# Fitting a minibinder to a grass rhodanese domain

A tryptophan, the only one in the target sequence, sits on a helix at one side of the binding site. The target is a rhodanese domain-containing protein from the grass family, Poaceae, and its partner is a 63-residue minibinder.

Target sequence: MGSLRGGGGGGGGGGGGEYSKQEETERMVMRSVDAEEACALLSSGRHQYLDVRMWEDFDKGHVAGARNVPYYLSVTPRAKEKNPHFVQQVAALYDTHEPIIVGCRSGVRSKLATADLVAAGFKNVRNLEGGYLSLLRAANQQ

Starting binder: QVNVDLELRARDERRGDFPVVLEVVIPSGLSLAEAAEVRRRIREFLRERGIRERDVFYEFHYR

Co-folded model of the target and the binder:
């Protein structure tokens, strides 16, 4: 009925994809932003927020105007099922030059998602360090 | 060239900001160019019906 399949919420697996070569970092325009910078970019109206959490977490609370494309379809203590259509789903919703901030709960999963999008040809994507939790903390510090 | 089926339905649950669901049925393994065509088809479909993208929850299904 009206939702993408998703597992329980919560953090991604171990840190993984960062090991790679300095070439990847230098050749790809992959940037991270913190909560303060993300709020500024979103407030300007030019940046979109892509939420890569599972739908159940998205439905409990999300950035206004965000779209949800889960990076993992299910997460259990033993395994994570990656969305095999992640890039295609994002590309069906966003142009590859559109400015996008990619976020999950804590920033780990969305870093992987951002790397996948950059590798596929997205030109203006940024990972939100600290994830949705960091946005909530920043809002409470007012 | 891309086989895209689009269907709207009202959202049954009152959990989010999305009163409308768009079911998007597409082939798996799309290139970025094919995905851009899907995006164009979605936007035209919604525009023709006066539906804002911000009001839509997307469901993807594969053939």
């Amino acid at each position: 009925m009206g939702s993408l399949r998703g597992g329980g919420g919560g953090g991604g697996g171990g840190g993984g994809g960062e090991y790679s070569k300095q070439e990847e970092t230098e050749r790809m325009v992959m940037r991270s932003v913190d909560a303060e910078e993300a709020c500024a970019l979103l407030s300007s109206g030019r940046h979109q927020y892509l939420d890569v959490r599972m739908w159940e977490d998205f439905d409990k609370g999300h950035v206004a105007g965000a779209r949800n494309v889960p990076y993992y379809l299910s997460v259990t203590p033993r395994a994570k099922e990656k969305n095999p259509h992640f890039v295609q789903q994002v590309a069906a919703l966003y142009d590859t030059h559109e400015p996008i901030i990619v976020g999950c709960r804590s920033g780990v999963r969305s870093k992987l998602a951002t790397a996948d999008l950059v590798a596929a040809g997205f030109k203006n994507v940024r990972n939100l360090e600290g994830g949705y939790l960091s946005l909530l903390r920043a809002a409470n510090q007012q | 060239q891309v086989n895209v089926d689009l269907e709207l339905r009202a959202r049954d649950e009152r959990r989010g900001d999305f009163p409308v669901v768009l079911e998007v049925v597409i082939p798996s393994g799309l290139s970025l160019a094919e995905a851009a065509e899907v995006r164009r088809r979605i936007r035209e479909f919604l525009r023709e019906r006066g539906i804002r993208e911000r009001d839509v929850f997307y469901e993807f299904h594969y053939r």

All structures here are computer models, and every effect on binding is predicted from them rather than measured. Each round mutates the parent sequence, the best design so far, and is compared with it. Mutations carry forward only where stated. Residues belong to the binder unless labelled as the target's.

## Round 1: Asparagine in place of Arg15, serine in place of Tyr58

Loop residue Arg15 grazes target Asp59, while Tyr58, on the third strand, rests against target Arg67 and Leu93. What do smaller polar side chains do here?

Result: Predicted affinity is essentially unchanged. Asn15 has no steady contact, Ser58 only brushes target Leu93, and Glu59 leaves target Ser3. Neither original side chain seems essential in this pose.

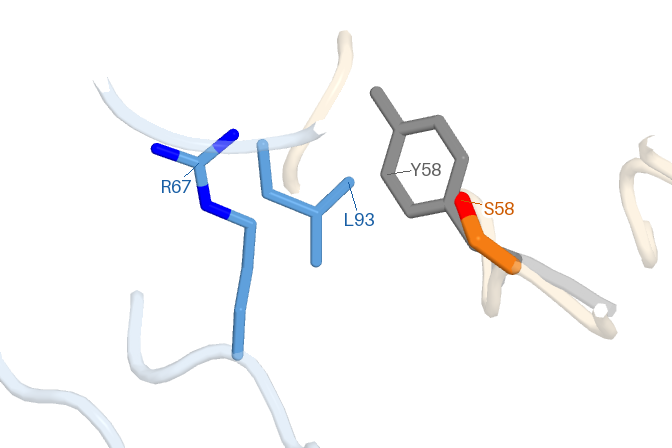
Serine (new, orange) in place of Tyr58 (old, gray), with target Arg67 and Leu93 (blue). Each close-up shows one of several predicted models, with close polar atoms joined by dashes; the text counts only contacts that most of the models share.

## Round 2: Tyrosine in place of Glu53, glutamine in place of Tyr62

The loop backbone at Glu53 hydrogen-bonds to target Arg67. On the third strand, Tyr62 meets target His85 and hydrogen-bonds to target Gln89. How does this pair fare?

Result: Predicted affinity decreases sharply, and no reliable pose emerges. Glutamine can hydrogen-bond but lacks a ring for packing, a possible cause, though either mutation could be responsible.

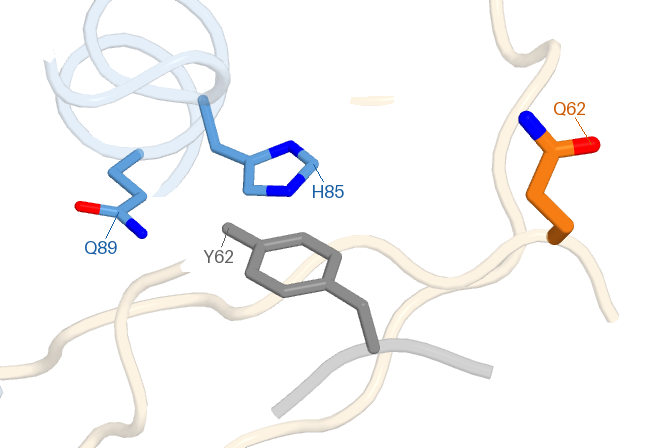
Glutamine in place of Tyr62, overlaid on the parent pose, with target His85 and Gln89.

## Round 3: Glutamate in place of Arg39, glutamine in place of Glu59

From the helix, Arg39 lies along target residues 92 to 95, hydrogen-bonds to the backbone of target Ala91 and Tyr94, and forms a salt bridge with target Asp95. Strand residue Glu59 touches target Ser3. What happens when their charges change?

Result: This variant is expected to be a much weaker binder, and its placement is uncertain. Glu39 is the likelier culprit, since its side chain cannot donate those hydrogen bonds and would repel target Asp95.

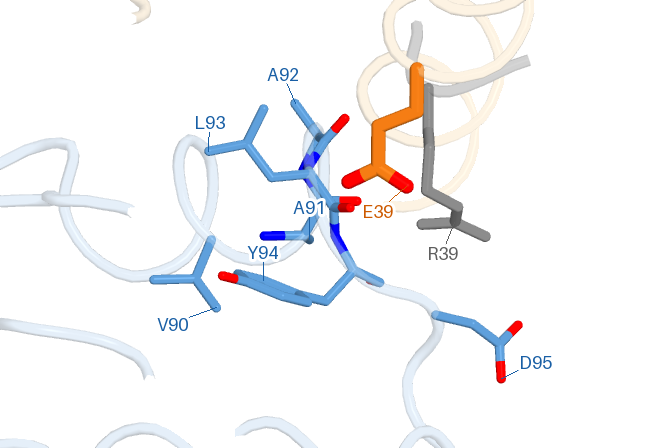
Glutamate in place of Arg39, overlaid on the parent pose, with target Val90 through Asp95.

## Round 4: Arginine in place of Glu53, lysine in place of Tyr58

Both original residues contact target Arg67, and Tyr58 also reaches target Leu93. How does positive charge suit this patch?

Result: The pair is predicted to impair binding severely. There is no dependable pose to inspect, but repulsion from target Arg67 could explain why this pair is costly when neutral Ser58 is tolerated.

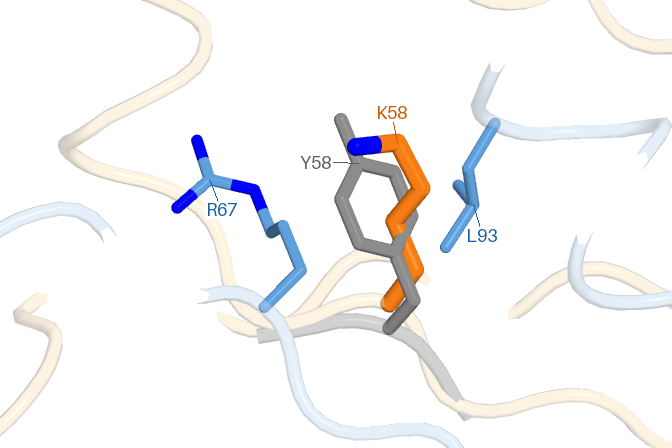
Lysine in place of Tyr58, overlaid on the parent pose, with target Arg67 and Leu93.

## Round 5: Leucine in place of Val38, serine in place of Glu59

Helix residue Val38 sits against target Ala92, and Glu59 against target Ser3. What follows from enlarging one and shortening the other?

Result: Predicted affinity decreases steeply. Leu38 still meets target Ala92, while Ser59 has no steady partner. These contacts leave the drop unexplained, since round 1 loses the target Ser3 contact harmlessly.

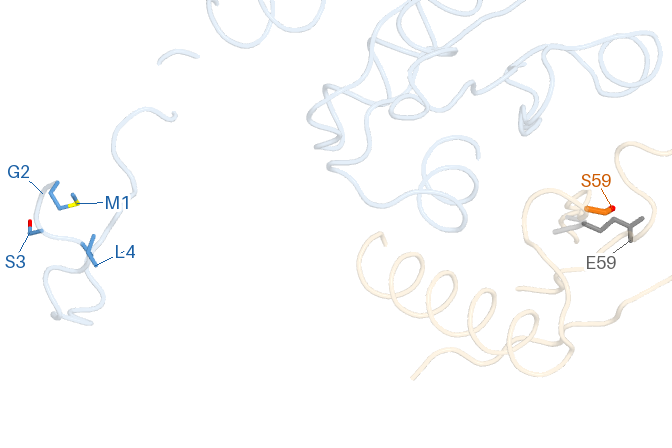
Serine in place of Glu59, with target Met1 through Leu4.

## Round 6: Leucine in place of Ala35, tyrosine in place of Phe57

Ala35, on the helix, touches target Ala91. Phe57, on the third strand, contacts target Ser3 and Trp55. What does extra bulk do?

Result: The mutations are predicted to improve binding, and both enter the parent sequence. The pose shifts: Leu35 spans target Gln88 and Ala91, Tyr57 keeps only target Trp55, and Val38 and Glu59 lose their contacts. Leucine may cover more of the target helix, though its contribution cannot be separated from tyrosine's.

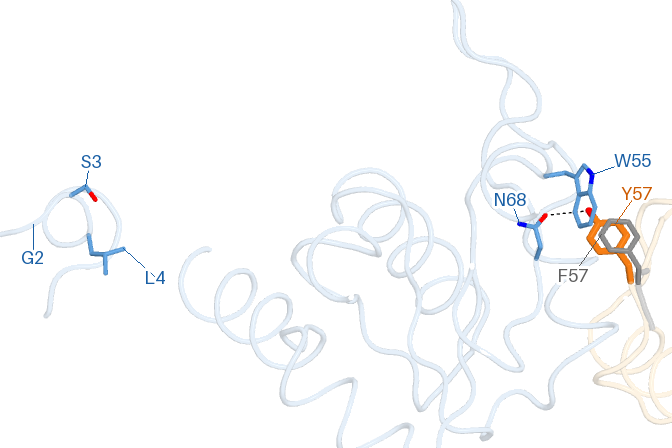
Tyrosine in place of Phe57, with target residues including Ser3, Trp55 and Asn68.

## Round 7: Tryptophan in place of Ile42, serine in place of Tyr62

Helix residue Ile42 skims target Ala92, while Tyr62 engages target His85 and Gln89. What comes of adding one aromatic side chain and removing another?

Result: A far weaker binder is expected, with no trustworthy pose. Tryptophan may crowd the interface, and serine is probably too short to replace tyrosine's contacts.

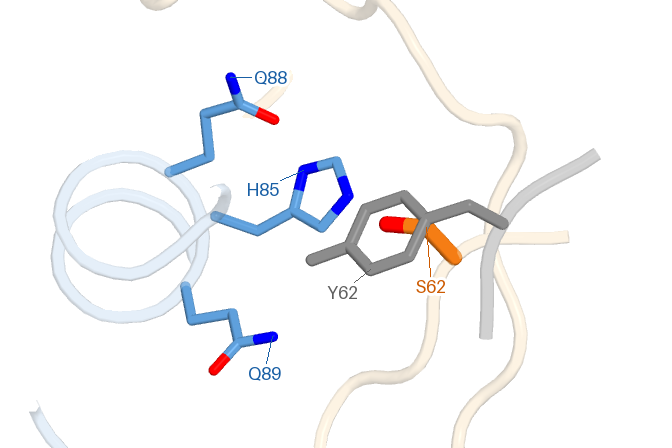
Serine in place of Tyr62, overlaid on the parent pose, with target His85, Gln88 and Gln89.

## Round 8: Methionine in place of Ile42, phenylalanine in place of Tyr58

Ile42 only just reaches target Ala92, and Tyr58 now leans on target Leu93 alone. Do two conservative mutations matter?

Result: Predicted affinity increases, and both join the parent sequence. Met42 lightly touches target Ala92 and Leu93, while Phe58 stays against that leucine. Contacts change little, but a flexible chain and a ring without a hydroxyl may suit this nonpolar patch.

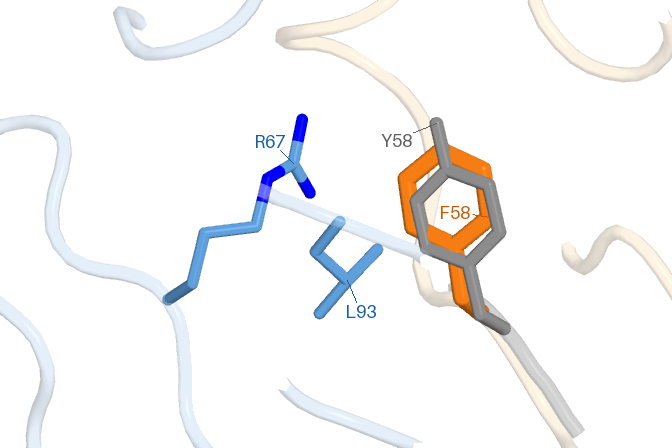
Phenylalanine in place of Tyr58, the parent overlaid on the new pose, with target Arg67 and Leu93.

## Round 9: Serine in place of Gly29, asparagine in place of Arg54

The Gly29 backbone hydrogen-bonds to target Gln88, whereas Arg54 has no lasting contact. How sensitive are these loop positions?

Result: Predicted binding stays about level. Ser29 merely grazes target Gln88, but the Ser28 backbone gains a hydrogen bond to it, perhaps compensating. Asn54 remains unengaged.

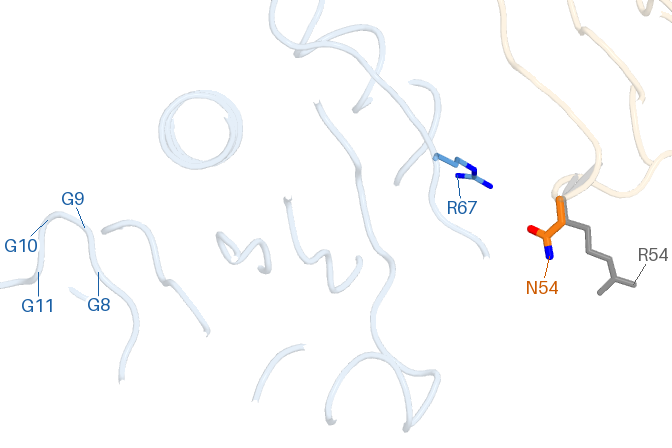
Asparagine in place of Arg54, with target Gly8 through Gly11 and Arg67.

## Round 10: Lysine in place of Leu35, threonine in place of Tyr62

Leu35 covers target Gln88, Ala91 and Ala92. Tyr62 contacts target His85, Gln88 and Gln89. How do a charge and a small hydroxyl side chain compare?

Result: They are predicted to impair binding greatly, leaving the pose unresolved. Lysine would bring charge to a pair of alanines, and threonine removes the ring. Either could account for the loss.

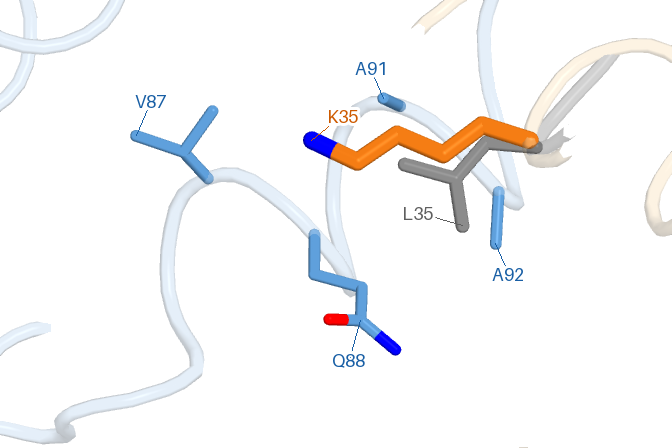
Lysine in place of Leu35, overlaid on the parent pose, with target Val87, Gln88, Ala91 and Ala92.

## Round 11: Tyrosine in place of both Phe18 and Leu30

Phe18 nestles against target Trp55 and Phe58, and Leu30 brushes target Gln88. What do tyrosines bring to these loops?

Result: The variant is expected to bind about as well as the parent sequence. Tyr18 keeps target Trp55 and trades target Phe58 for a hydrogen bond to the target Ala66 backbone, while Tyr30 stays marginal. Asp17 and Tyr62 lose their hydrogen bonds, though Tyr62 now rests against target Gln89. Gains and losses may cancel.

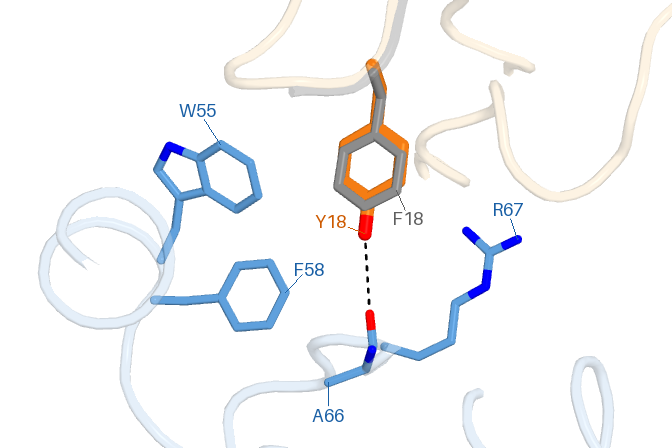
Tyrosine in place of Phe18, with target Trp55, Phe58, Ala66 and Arg67.

## Round 12: Glutamate in place of Arg15, lysine in place of Gly16

Arg15 now lies against target Trp55, and Gly16 skims target Trp55 and Asp59. How does the loop respond to rearranged charges?

Result: Predicted affinity decreases substantially. Glu15 hardly reaches target Trp55, Phe18 loses it, and Lys16 finds no steady partner. Arginine's flat, positive tip probably suits an aromatic ring better than glutamate does.

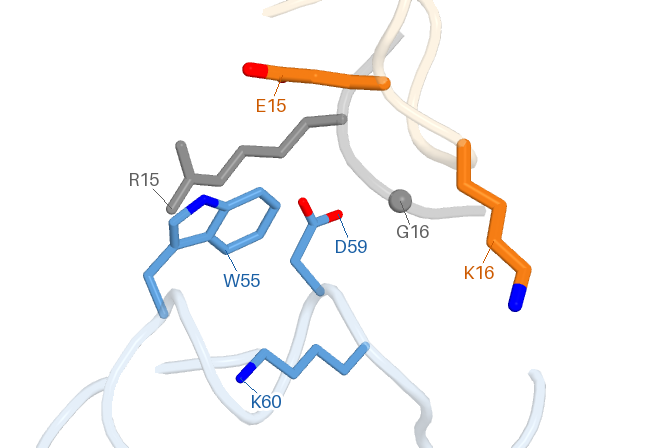
Glutamate and lysine in place of Arg15 and Gly16, the parent overlaid on the new pose, with target Trp55, Asp59 and Lys60.

## Round 13: Glutamate in place of Arg15, proline in place of Gly16

The same two residues beside target Trp55 change again. What if glutamate's neighbor is rigid?

Result: A much weaker binder is expected. Neither new residue holds a contact, Asp17 loses target His62, and Phe18 leaves target Trp55 and Phe58, which Arg11 and Tyr57 respectively pick up. The shared Glu15 is suspect, but both rounds also remove a flexible glycine.

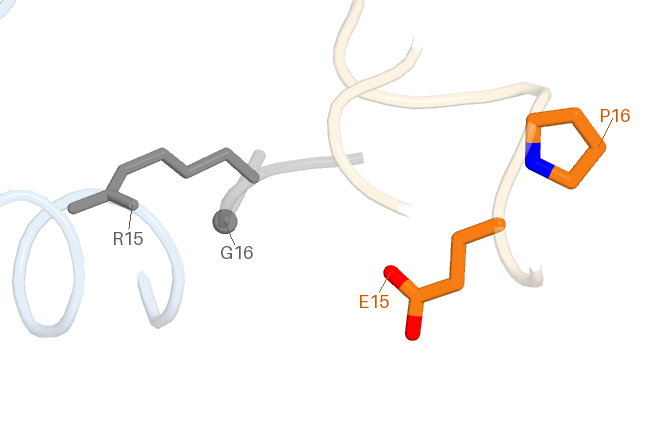
Glutamate and proline in place of Arg15 and Gly16, the parent overlaid on the new pose, with no target residue near enough to draw.

## Round 14: Valine in place of Arg15, tyrosine in place of Val56

Arg15 contacts target Trp55, while strand residue Val56 has no stable target contact. How do uncharged replacements fare?

Result: The pair is predicted to impair binding heavily, and no clear pose forms. Losing arginine's contact with the tryptophan, absent in round 1, may matter, as may the bulk of Tyr56.

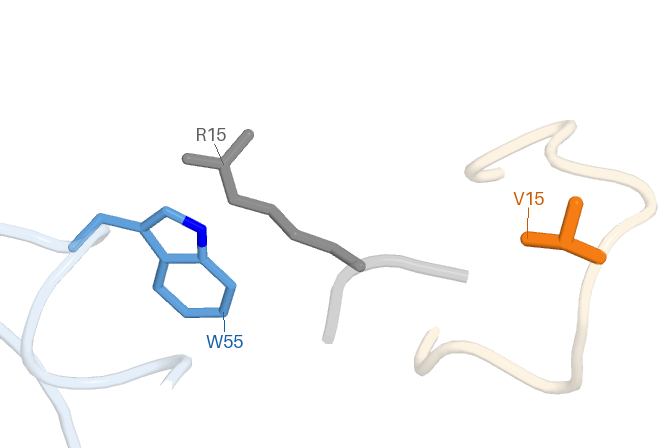
Valine in place of Arg15, overlaid on the parent pose, with target Trp55.

## Round 15: Asparagine in place of Asp17, isoleucine in place of Leu30

Loop residue Asp17 hydrogen-bonds to target His62, and Leu30 grazes target Gln88. What do similarly sized substitutes change?

Result: Predicted affinity decreases. Asn17 only brushes target Asp59 and His62. Ile30 settles against target Gln88, but Gly29 loses its hydrogen bond there and Leu32 leaves target Thr96. The losses may add up, since round 11 tolerates losing Asp17's bond.

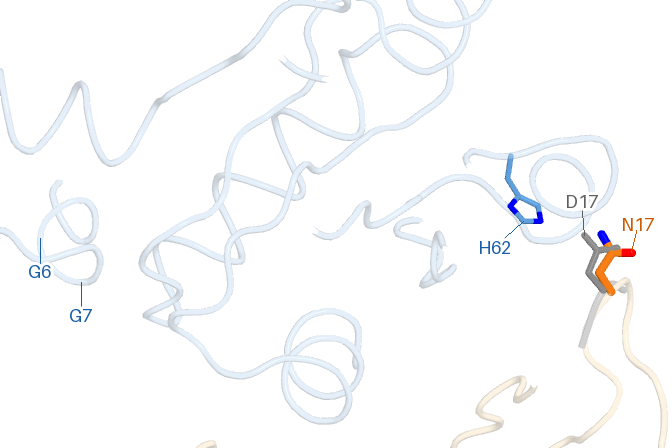
Asparagine in place of Asp17, with target Gly6, Gly7 and His62.

## Round 16: Histidine in place of both Leu30 and Tyr62

Leu30 skims target Gln88. Tyr62 rests on target His85 and Gln88 and hydrogen-bonds to target Gln89. How does histidine serve at each position?

Result: This is expected to be a weaker binder. The binder's His62 retains the target His85 and Gln89 interactions, and His30 remains peripheral. Target Gln88 loses both the ring's packing and Gly29's hydrogen bond, a plausible cause.

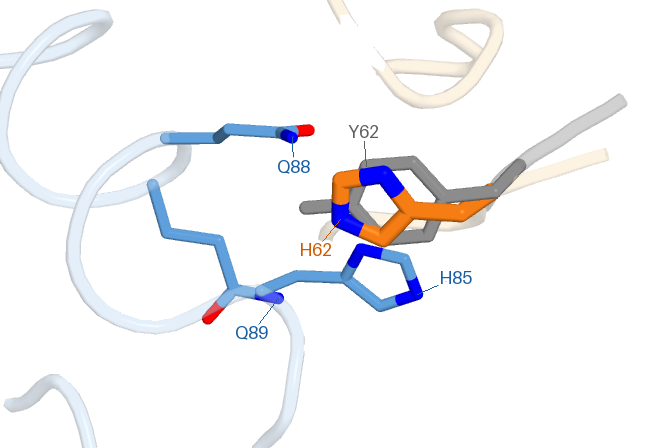
Histidine in place of Tyr62, with target His85, Gln88 and Gln89.

## The final design

The best design comes from round 8 and carries Leu35, Met42, Tyr57 and Phe58. Its interface is modelled with confidence, and it is expected to be a much stronger binder than the starting design.

Final binder: QVNVDLELRARDERRGDFPVVLEVVIPSGLSLAELAEVRRRMREFLRERGIRERDVYFEFHYR

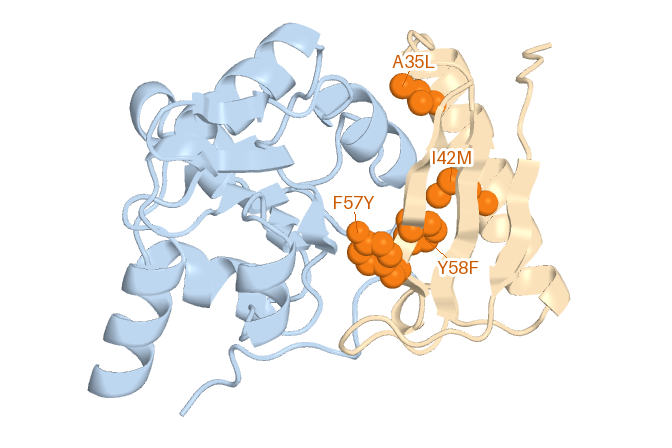
The final complex, with the target pale blue, the binder pale orange and mutated side chains as orange spheres.

## What this target wants

Around target Ala91, Ala92 and Leu93, the predictions favor nonpolar side chains: Leu35, Phe58 and Phe60, with Met42 at the edge. The gains come from paired mutations, so individual credit is uncertain, and Phe60 is never varied. Nearby, the models favor Arg39 for the target's backbone and its Asp95, a loop backbone that hydrogen-bonds to target Gln88, and tyrosine's ring and hydroxyl at position 62.

Around target Trp55, they favor aromatic residues at 18 and 57 and an intact Arg15, Gly16, Asp17 loop. Judging from the paired results, they disfavor negative charge at 15 or 39, lysine at 35 or 58, tryptophan at 42, and smaller replacements for Tyr62, especially those without a ring.